An exposed β-strand edge beside a pair of helices poses a mixed chemical problem: backbone groups that need hydrogen-bond partners lie next to greasy side chains, with charged residues on either flank. That is the surface a nanobody faces here on a bacterial O-acetyl-ADP-ribose deacetylase. Every structure and outcome below is computed, and nothing has been measured.

The target sequence is: MDGAIHRAGGPAILRECREIRRTRHPDGLPAGRAVTTGGGNLKARFVIHTVGPVWRGGSAGEDGVLADAYRSSIREAEAKGLSSLAFPAISTGVYGFPKDRAARIVAGLLKDYFLGGPKLSRIRMVFFSAADAEIFLKEAAPLLTGSP

The starting nanobody is: QVQLQESGGGLVQAGGSLRLSCAASGRTFSDYTMGWFRKAPGKEREFVAAIGGISGSTYYADSVKGRFAFSRDNAKNTVYLQMNSLKPEDTAVYYCVADNGYSIELGGGLTFDYWGQGTQVTVSS

Predicted starting complex, target first:
Amino acid sequence: MDGAIHRAGGPAILRECREIRRTRHPDGLPAGRAVTTGGGNLKARFVIHTVGPVWRGGSAGEDGVLADAYRSSIREAEAKGLSSLAFPAISTGVYGFPKDRAARIVAGLLKDYFLGGPKLSRIRMVFFSAADAEIFLKEAAPLLTGSP
Amino acid sequence: QVQLQESGGGLVQAGGSLRLSCAASGRTFSDYTMGWFRKAPGKEREFVAAIGGISGSTYYADSVKGRFAFSRDNAKNTVYLQMNSLKPEDTAVYYCVADNGYSIELGGGLTFDYWGQGTQVTVSS
Repeated sequence: MDGAIHRAGGPAILRECREIRRTRHPDGLPAGRAVTTGGGNLKARFVIHTVGPVWRGGSAGEDGVLADAYRSSIREAEAKGLSSLAFPAISTGVYGFPKDRAARIVAGLLKDYFLGGPKLSRIRMVFFSAADAEIFLKEAAPLLTGSP
Repeated sequence: QVQLQESGGGLVQAGGSLRLSCAASGRTFSDYTMGWFRKAPGKEREFVAAIGGISGSTYYADSVKGRFAFSRDNAKNTVYLQMNSLKPEDTAVYYCVADNGYSIELGGGLTFDYWGQGTQVTVSS
């Protein structure tokens, strides 16, 4: 994930990430936290970097840490005055978080966010595969209304 | 221009059946996620059913599971919702929806890139 962003965004994103690591998070960004850089050569105005949990079976607080990664990213976007945000599927790849469980957590927190006076008007979930997007839709659709 | 056109709505007695169709034009939708939402008076739009673009897997709301069957005919660029054992609670405007198969968007609820105009289904007692 990070490699594709760095290749597309160029060296400005990498330099900014190194500066944040050196000054604010010398031991690495804690899971559930987020930081913001500029977009570099990407079309997005900003890139928000977050760390999700590594799946350890579900009894190590992974659900809460996953939710915190999404919430921290939303707060970073709001602090920059943004109206939209796109997410990858945090922690459901190599980090092993079960996709259906992650989808229920994320759909629930996004439902609560949009009911509570949101500053962002639009959030997009972007998946590596169509099968993963279908899992999210299956779990999210019973929780959310349709909106044109 | 991509357009979705629903048909097959109407008035039916409880226990009856209807088949909704949604014909797509302006592009091939064989790899798009397609779905149906419904809006009853005084209620929010609710999910009814979806069919995966590549997988062809079907997903249903609990309230319609076992009664409704969603299918796709890629040669006709058309999807169908077979609605059996209809109840008065199924009365609503039914909307065909479509989105690319790789993302889901939210803005107060699930947002799809394409929405049909809707077709009225009325189930009388």

Numbering runs sequentially along each chain and follows no antibody scheme. In the starting model, CDR3 lies along the strand edge, with binder Tyr102, Ile104 and Leu106 pairing backbone to backbone with target Phe127, Met125 and Ile123. CDR2 meets the helix around target Glu134, and the framework touches the target's C-terminal tail. This is the first working design.

The first candidate changes binder Ser55 to Ile and Leu110 to Phe, and it ranks far worse. Ser55 hydrogen-bonds to target Glu134, while Leu110 rests against target Ala141 and Leu144. The candidate has no reliable pose, and either the lost hydroxyl or the bulkier ring could be responsible.

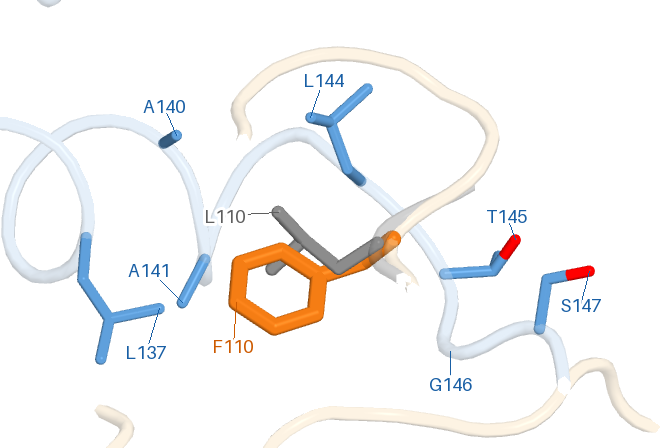
Binder Leu110 to Phe is overlaid on the earlier pose, with the old side chain gray, the new one orange, and target residues including Ala141 and Leu144 blue. Only one of the repeated predictions is pictured each time, with dashes for its possible hydrogen bonds; a bond that most other predictions lack is treated as absent in the text.

Changing Gly52 to Lys in CDR2 is disfavored by the calculation. The glycine only grazes target Glu134. Lysine could in principle pair with that carboxylate, but no dependable pose emerges, perhaps because a long side chain has too little room.

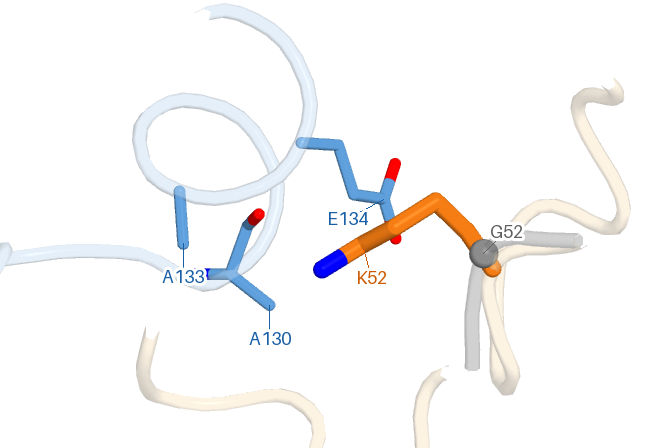
Binder Gly52 to Lys is overlaid on the earlier pose beside target Ala130, Ala133 and Glu134.

With Tyr102 to Trp in CDR3, the design ranks far worse. Besides its backbone pairing, the tyrosine leans on target Phe128 and Ser129. The tryptophan candidate cannot be placed with confidence, and the larger indole may fit poorly at this end of the strand.

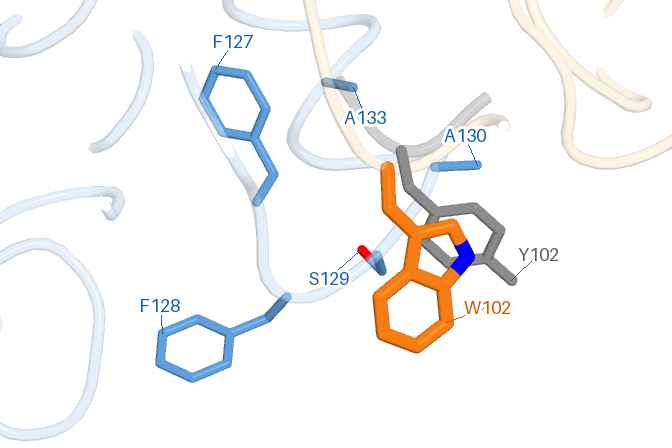
Binder Tyr102 to Trp is shown with target Phe127, Phe128 and Ser129.

The next candidate combines Gly108 to Asp with Gly109 to Asp and ranks worse. These binder glycines skim the target near Thr145, and without them the pose is uncertain. The loop may need their backbone freedom, or may tolerate adjacent negative charges poorly.

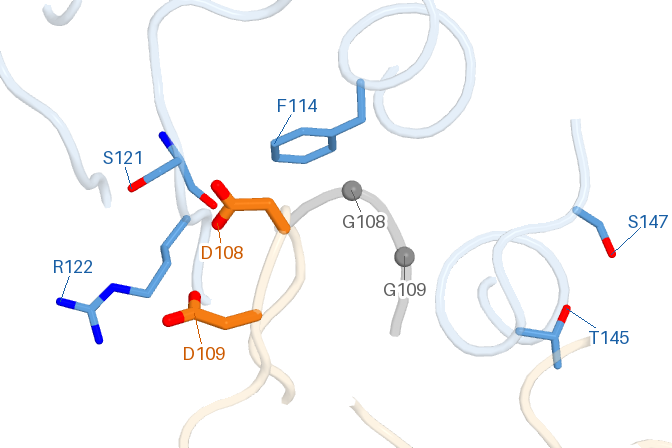
Binder Gly108 to Asp and Gly109 to Asp are shown with target Phe114, Arg122, Thr145 and Ser147.

The calculation disfavors Tyr59 to Ser in CDR2. The ring lies against target Glu134 and Lys138, offering a broad surface that serine probably cannot replace, though no trustworthy pose is available to confirm this.

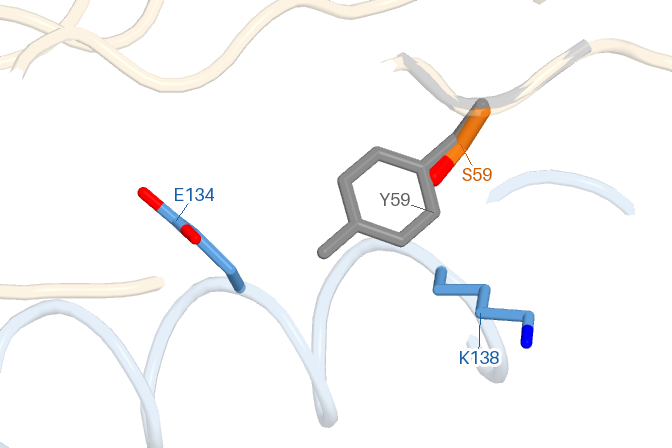
Binder Tyr59 to Ser is overlaid on the earlier pose beside target Glu134 and Lys138.

Binder Phe112 to Glu ranks far worse. The phenylalanine makes only glancing contact with target Leu137 and Ser147, and the candidate's placement is unresolved, so the contacts do not explain so large a drop. The ring may support CDR3 itself.

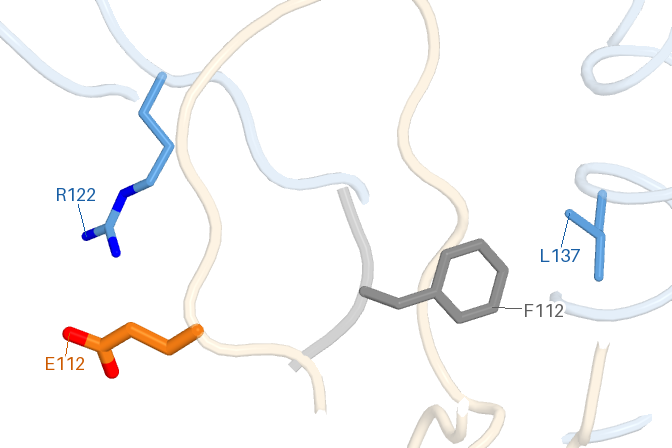
Binder Phe112 to Glu is overlaid on the earlier pose near target Arg122 and Leu137.

Pairing Thr33 to Val in CDR1 with Ser103 to Thr in CDR3 gives a candidate that ranks worse. Thr33 scarcely reaches the target, whereas Ser103 hydrogen-bonds to target Arg124 and sits against Val126. With two mutations and no reliable pose, the cause cannot be assigned.

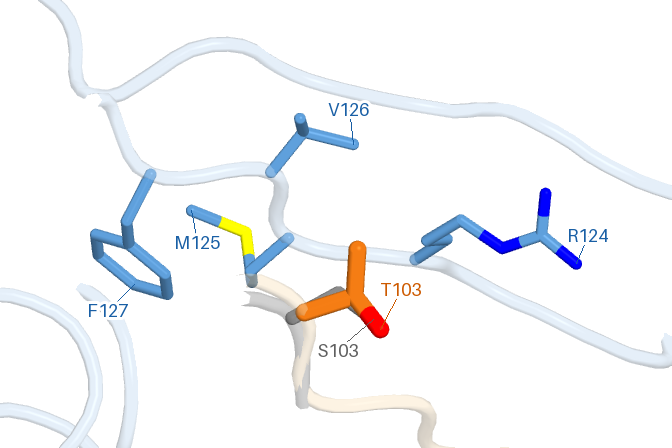
Binder Ser103 to Thr is shown along target Arg124 through Phe127.

Binder Ser103 to Gly is strongly disfavored. It removes the side chain that meets target Arg124 and Val126, and the model no longer settles on a pose. Glycine probably loosens a segment that must stay extended to pair with the target.

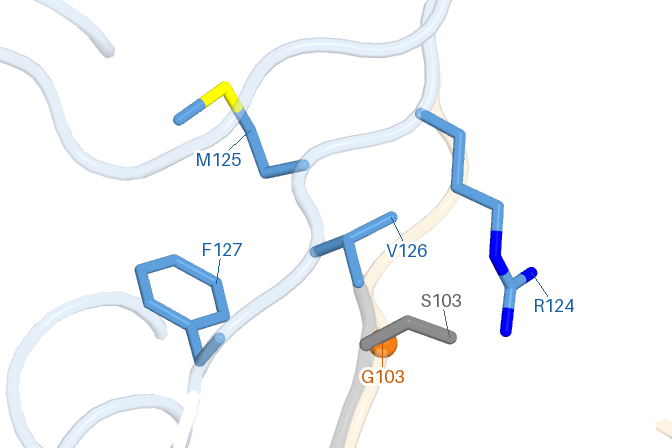
Binder Ser103 to Gly is shown with target Arg124, Met125, Val126 and Phe127.

Binder Ser55 to Arg together with Ser103 to Thr leaves the ranking essentially unchanged, and the starting sequence remains the working design. Arg55 hydrogen-bonds to target Glu134 through its backbone, and Thr103 keeps the packing against target Arg124 and Val126 without serine's hydrogen bond. Threonine is thus tolerable in this context, which hints that Val33 contributed to the earlier loss, although Arg55 could be compensating here.

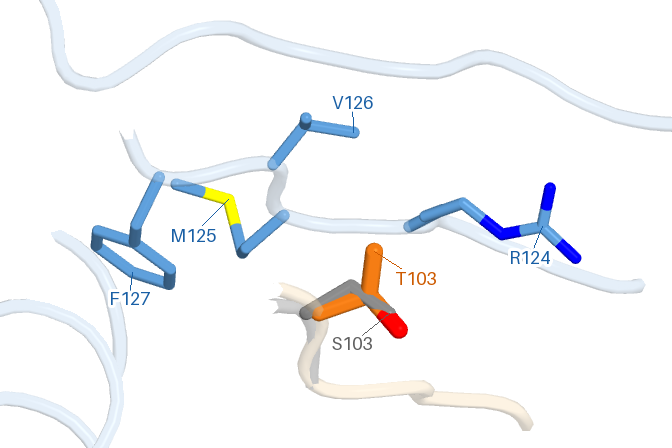
Binder Ser103 to Thr is shown beside the target strand carrying Arg124 and Val126.

Binder Ser103 to Val ranks better and enters the working design. Valine still lies against target Arg124 but cannot hydrogen-bond through its side chain, so that bond appears dispensable. Nearby, binder Ile104 gains contact with target Phe127. A β-branched residue favors extended backbone and may steady the pairing, the opposite of what glycine would do.

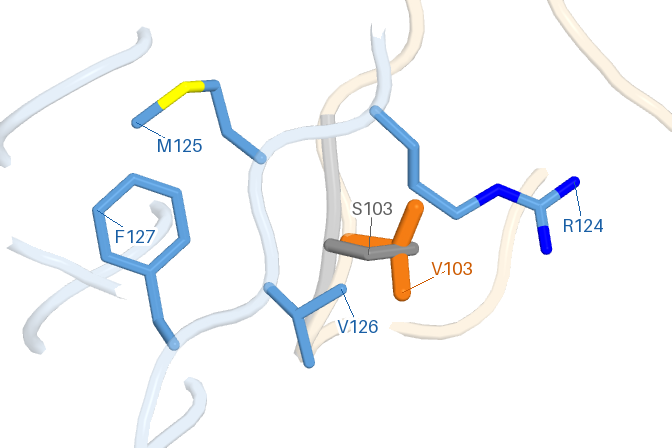
Binder Ser103 to Val is shown along target Arg124 through Phe127.

Binder Glu105 to Ser is favored by the calculation and is carried forward. Glutamate forms salt bridges with target Arg122 and Arg124, whereas serine hardly touches either. The contacts do not explain the gain, though exposed salt bridges often repay little of the cost of desolvating and ordering their side chains.

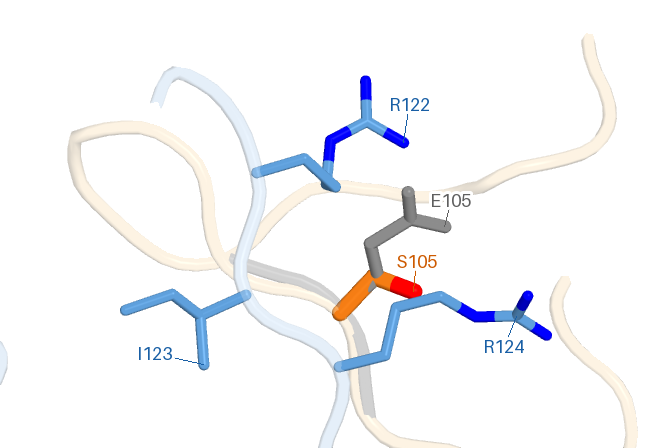
Binder Glu105 to Ser is shown with target Arg122, Ile123 and Arg124.

Changing binder Leu106 to Ser ranks worse. Leucine nestles against the target's Leu110 and Leu144 and pairs with the backbone of Ile123, while serine only brushes target Phe114 and Ser121. The pose shifts, with binder Tyr102 pairing to target Met125 in place of Phe127. This suggests that a hydrophobic anchor at 106 helps hold the strand in register.

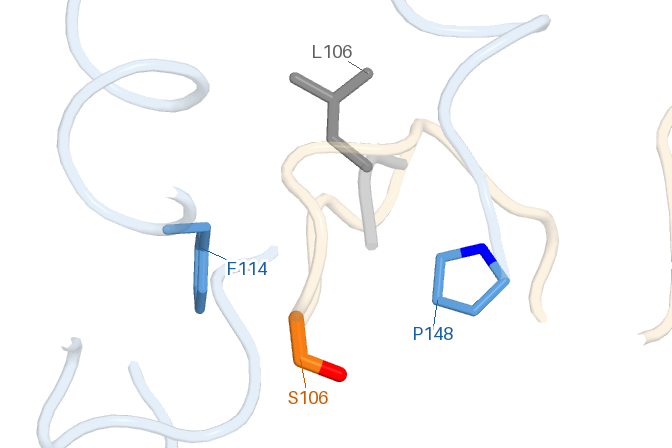
Binder Leu106 to Ser is shown near target Phe114 and Pro148, with the old binder overlaid on the new pose.

A candidate carrying binder Tyr102 to Asn and Leu106 to Ile ranks better, and both mutations join the working design. Asn102 gives up contact with target Phe128 but keeps the pairing with Phe127 and adds a side-chain hydrogen bond to that backbone. Ile106 preserves leucine's contacts and also reaches target Phe114. Either could account for the gain.

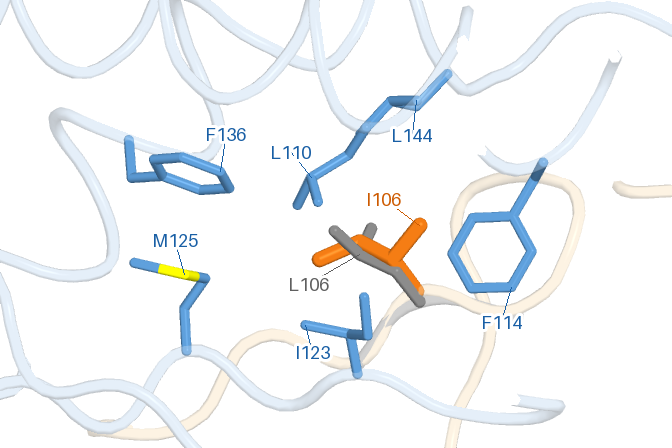
Binder Leu106 to Ile is shown among target Leu110, Phe114, Ile123 and Leu144.

The calculation strongly disfavors binder Leu110 to Asn. In the working design this leucine covers target Leu137, Leu144 and Thr145 and makes a backbone hydrogen bond with Leu144. Asparagine keeps none of this, merely grazing target Arg122, and binder Ile106 also loses target Leu144. A polar amide seems a poor partner for this greasy helical face.

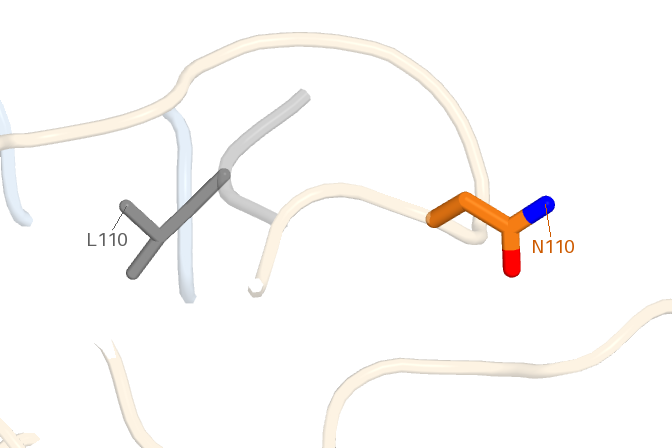
Binder Leu110 to Asn is shown with the old binder overlaid on the new pose and no target residue close enough to draw.

Binder Asn102 to Asp ranks about level, and asparagine stays. The backbone pairing with target Phe127 survives, while the side-chain hydrogen bond and the contact with target Ser129 disappear. Those side-chain interactions therefore seem to contribute little.

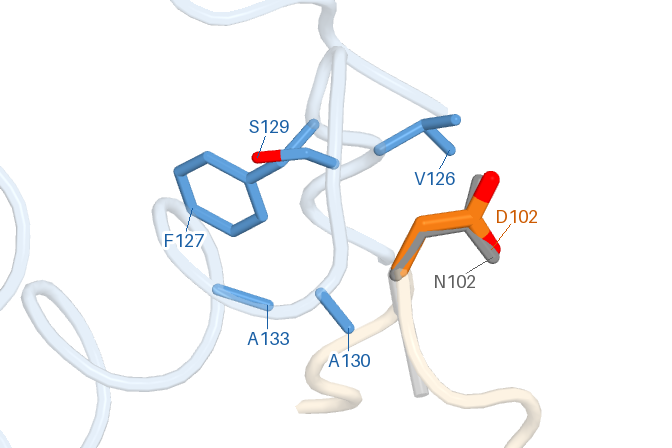
Binder Asn102 to Asp is shown with target Val126, Phe127 and Ser129.

With binder Gly53 to His and Asn102 to Ile, the candidate ranks far worse. Where glycine only skims target Glu134, His53 hydrogen-bonds to it through the backbone and also engages Ala130, but the pose shifts. Ile102 pairs with target Met125 instead of Phe127 and settles against Phe127, Phe136 and Leu137, taking over the role of binder Ile104. A second isoleucine may compete for that patch, although the histidine could also drive the shift.

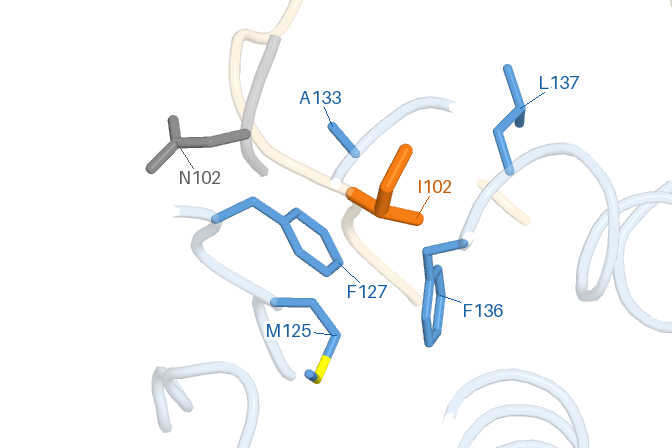
Binder Asn102 to Ile is shown with target Met125, Phe127, Phe136 and Leu137, with the old binder overlaid on the new pose.

The best design overall carries Tyr102 to Asn, Ser103 to Val, Glu105 to Ser and Leu106 to Ile. It ranks far better than the start, and its interface is predicted with confidence.

Its sequence is: QVQLQESGGGLVQAGGSLRLSCAASGRTFSDYTMGWFRKAPGKEREFVAAIGGISGSTYYADSVKGRFAFSRDNAKNTVYLQMNSLKPEDTAVYYCVADNGNVISIGGGLTFDYWGQGTQVTVSS

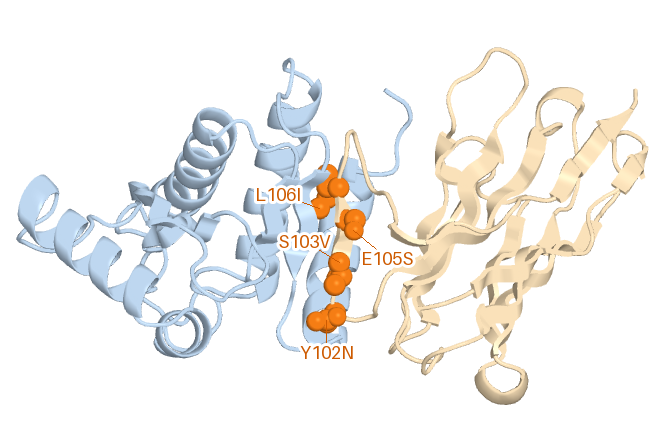
The whole final complex is shown with the target pale blue, the binder pale orange and the side chains that differ from the start as orange spheres.

The predictions favor a CDR3 that extends the target's sheet in one register, with binder positions 102, 104 and 106 paired to target Phe127, Met125 and Ile123. Aliphatic side chains carry the modelled packing: binder Ile104 against target Phe136 and Leu137, isoleucine or leucine at 106 against target Leu110 and Leu144, and binder Leu110 against the helix bearing Leu137 and Leu144. Around them, a small polar residue suits 102, valine suits 103, and serine is preferred to glutamate at 105, with binder Asp113 meeting target Arg122 and Arg124 in the final model. In CDR2, the favored arrangement keeps hydrogen bonding to target Glu134 and the ring of Tyr59 against the helix.

The predictions argue against polar residues at binder 106 or 110, glycine at 103, tryptophan at 102, and charges replacing Gly52, Phe112 or the Gly108 and Gly109 pair. They also disfavor candidates whose strand slips out of register, even when new contacts appear.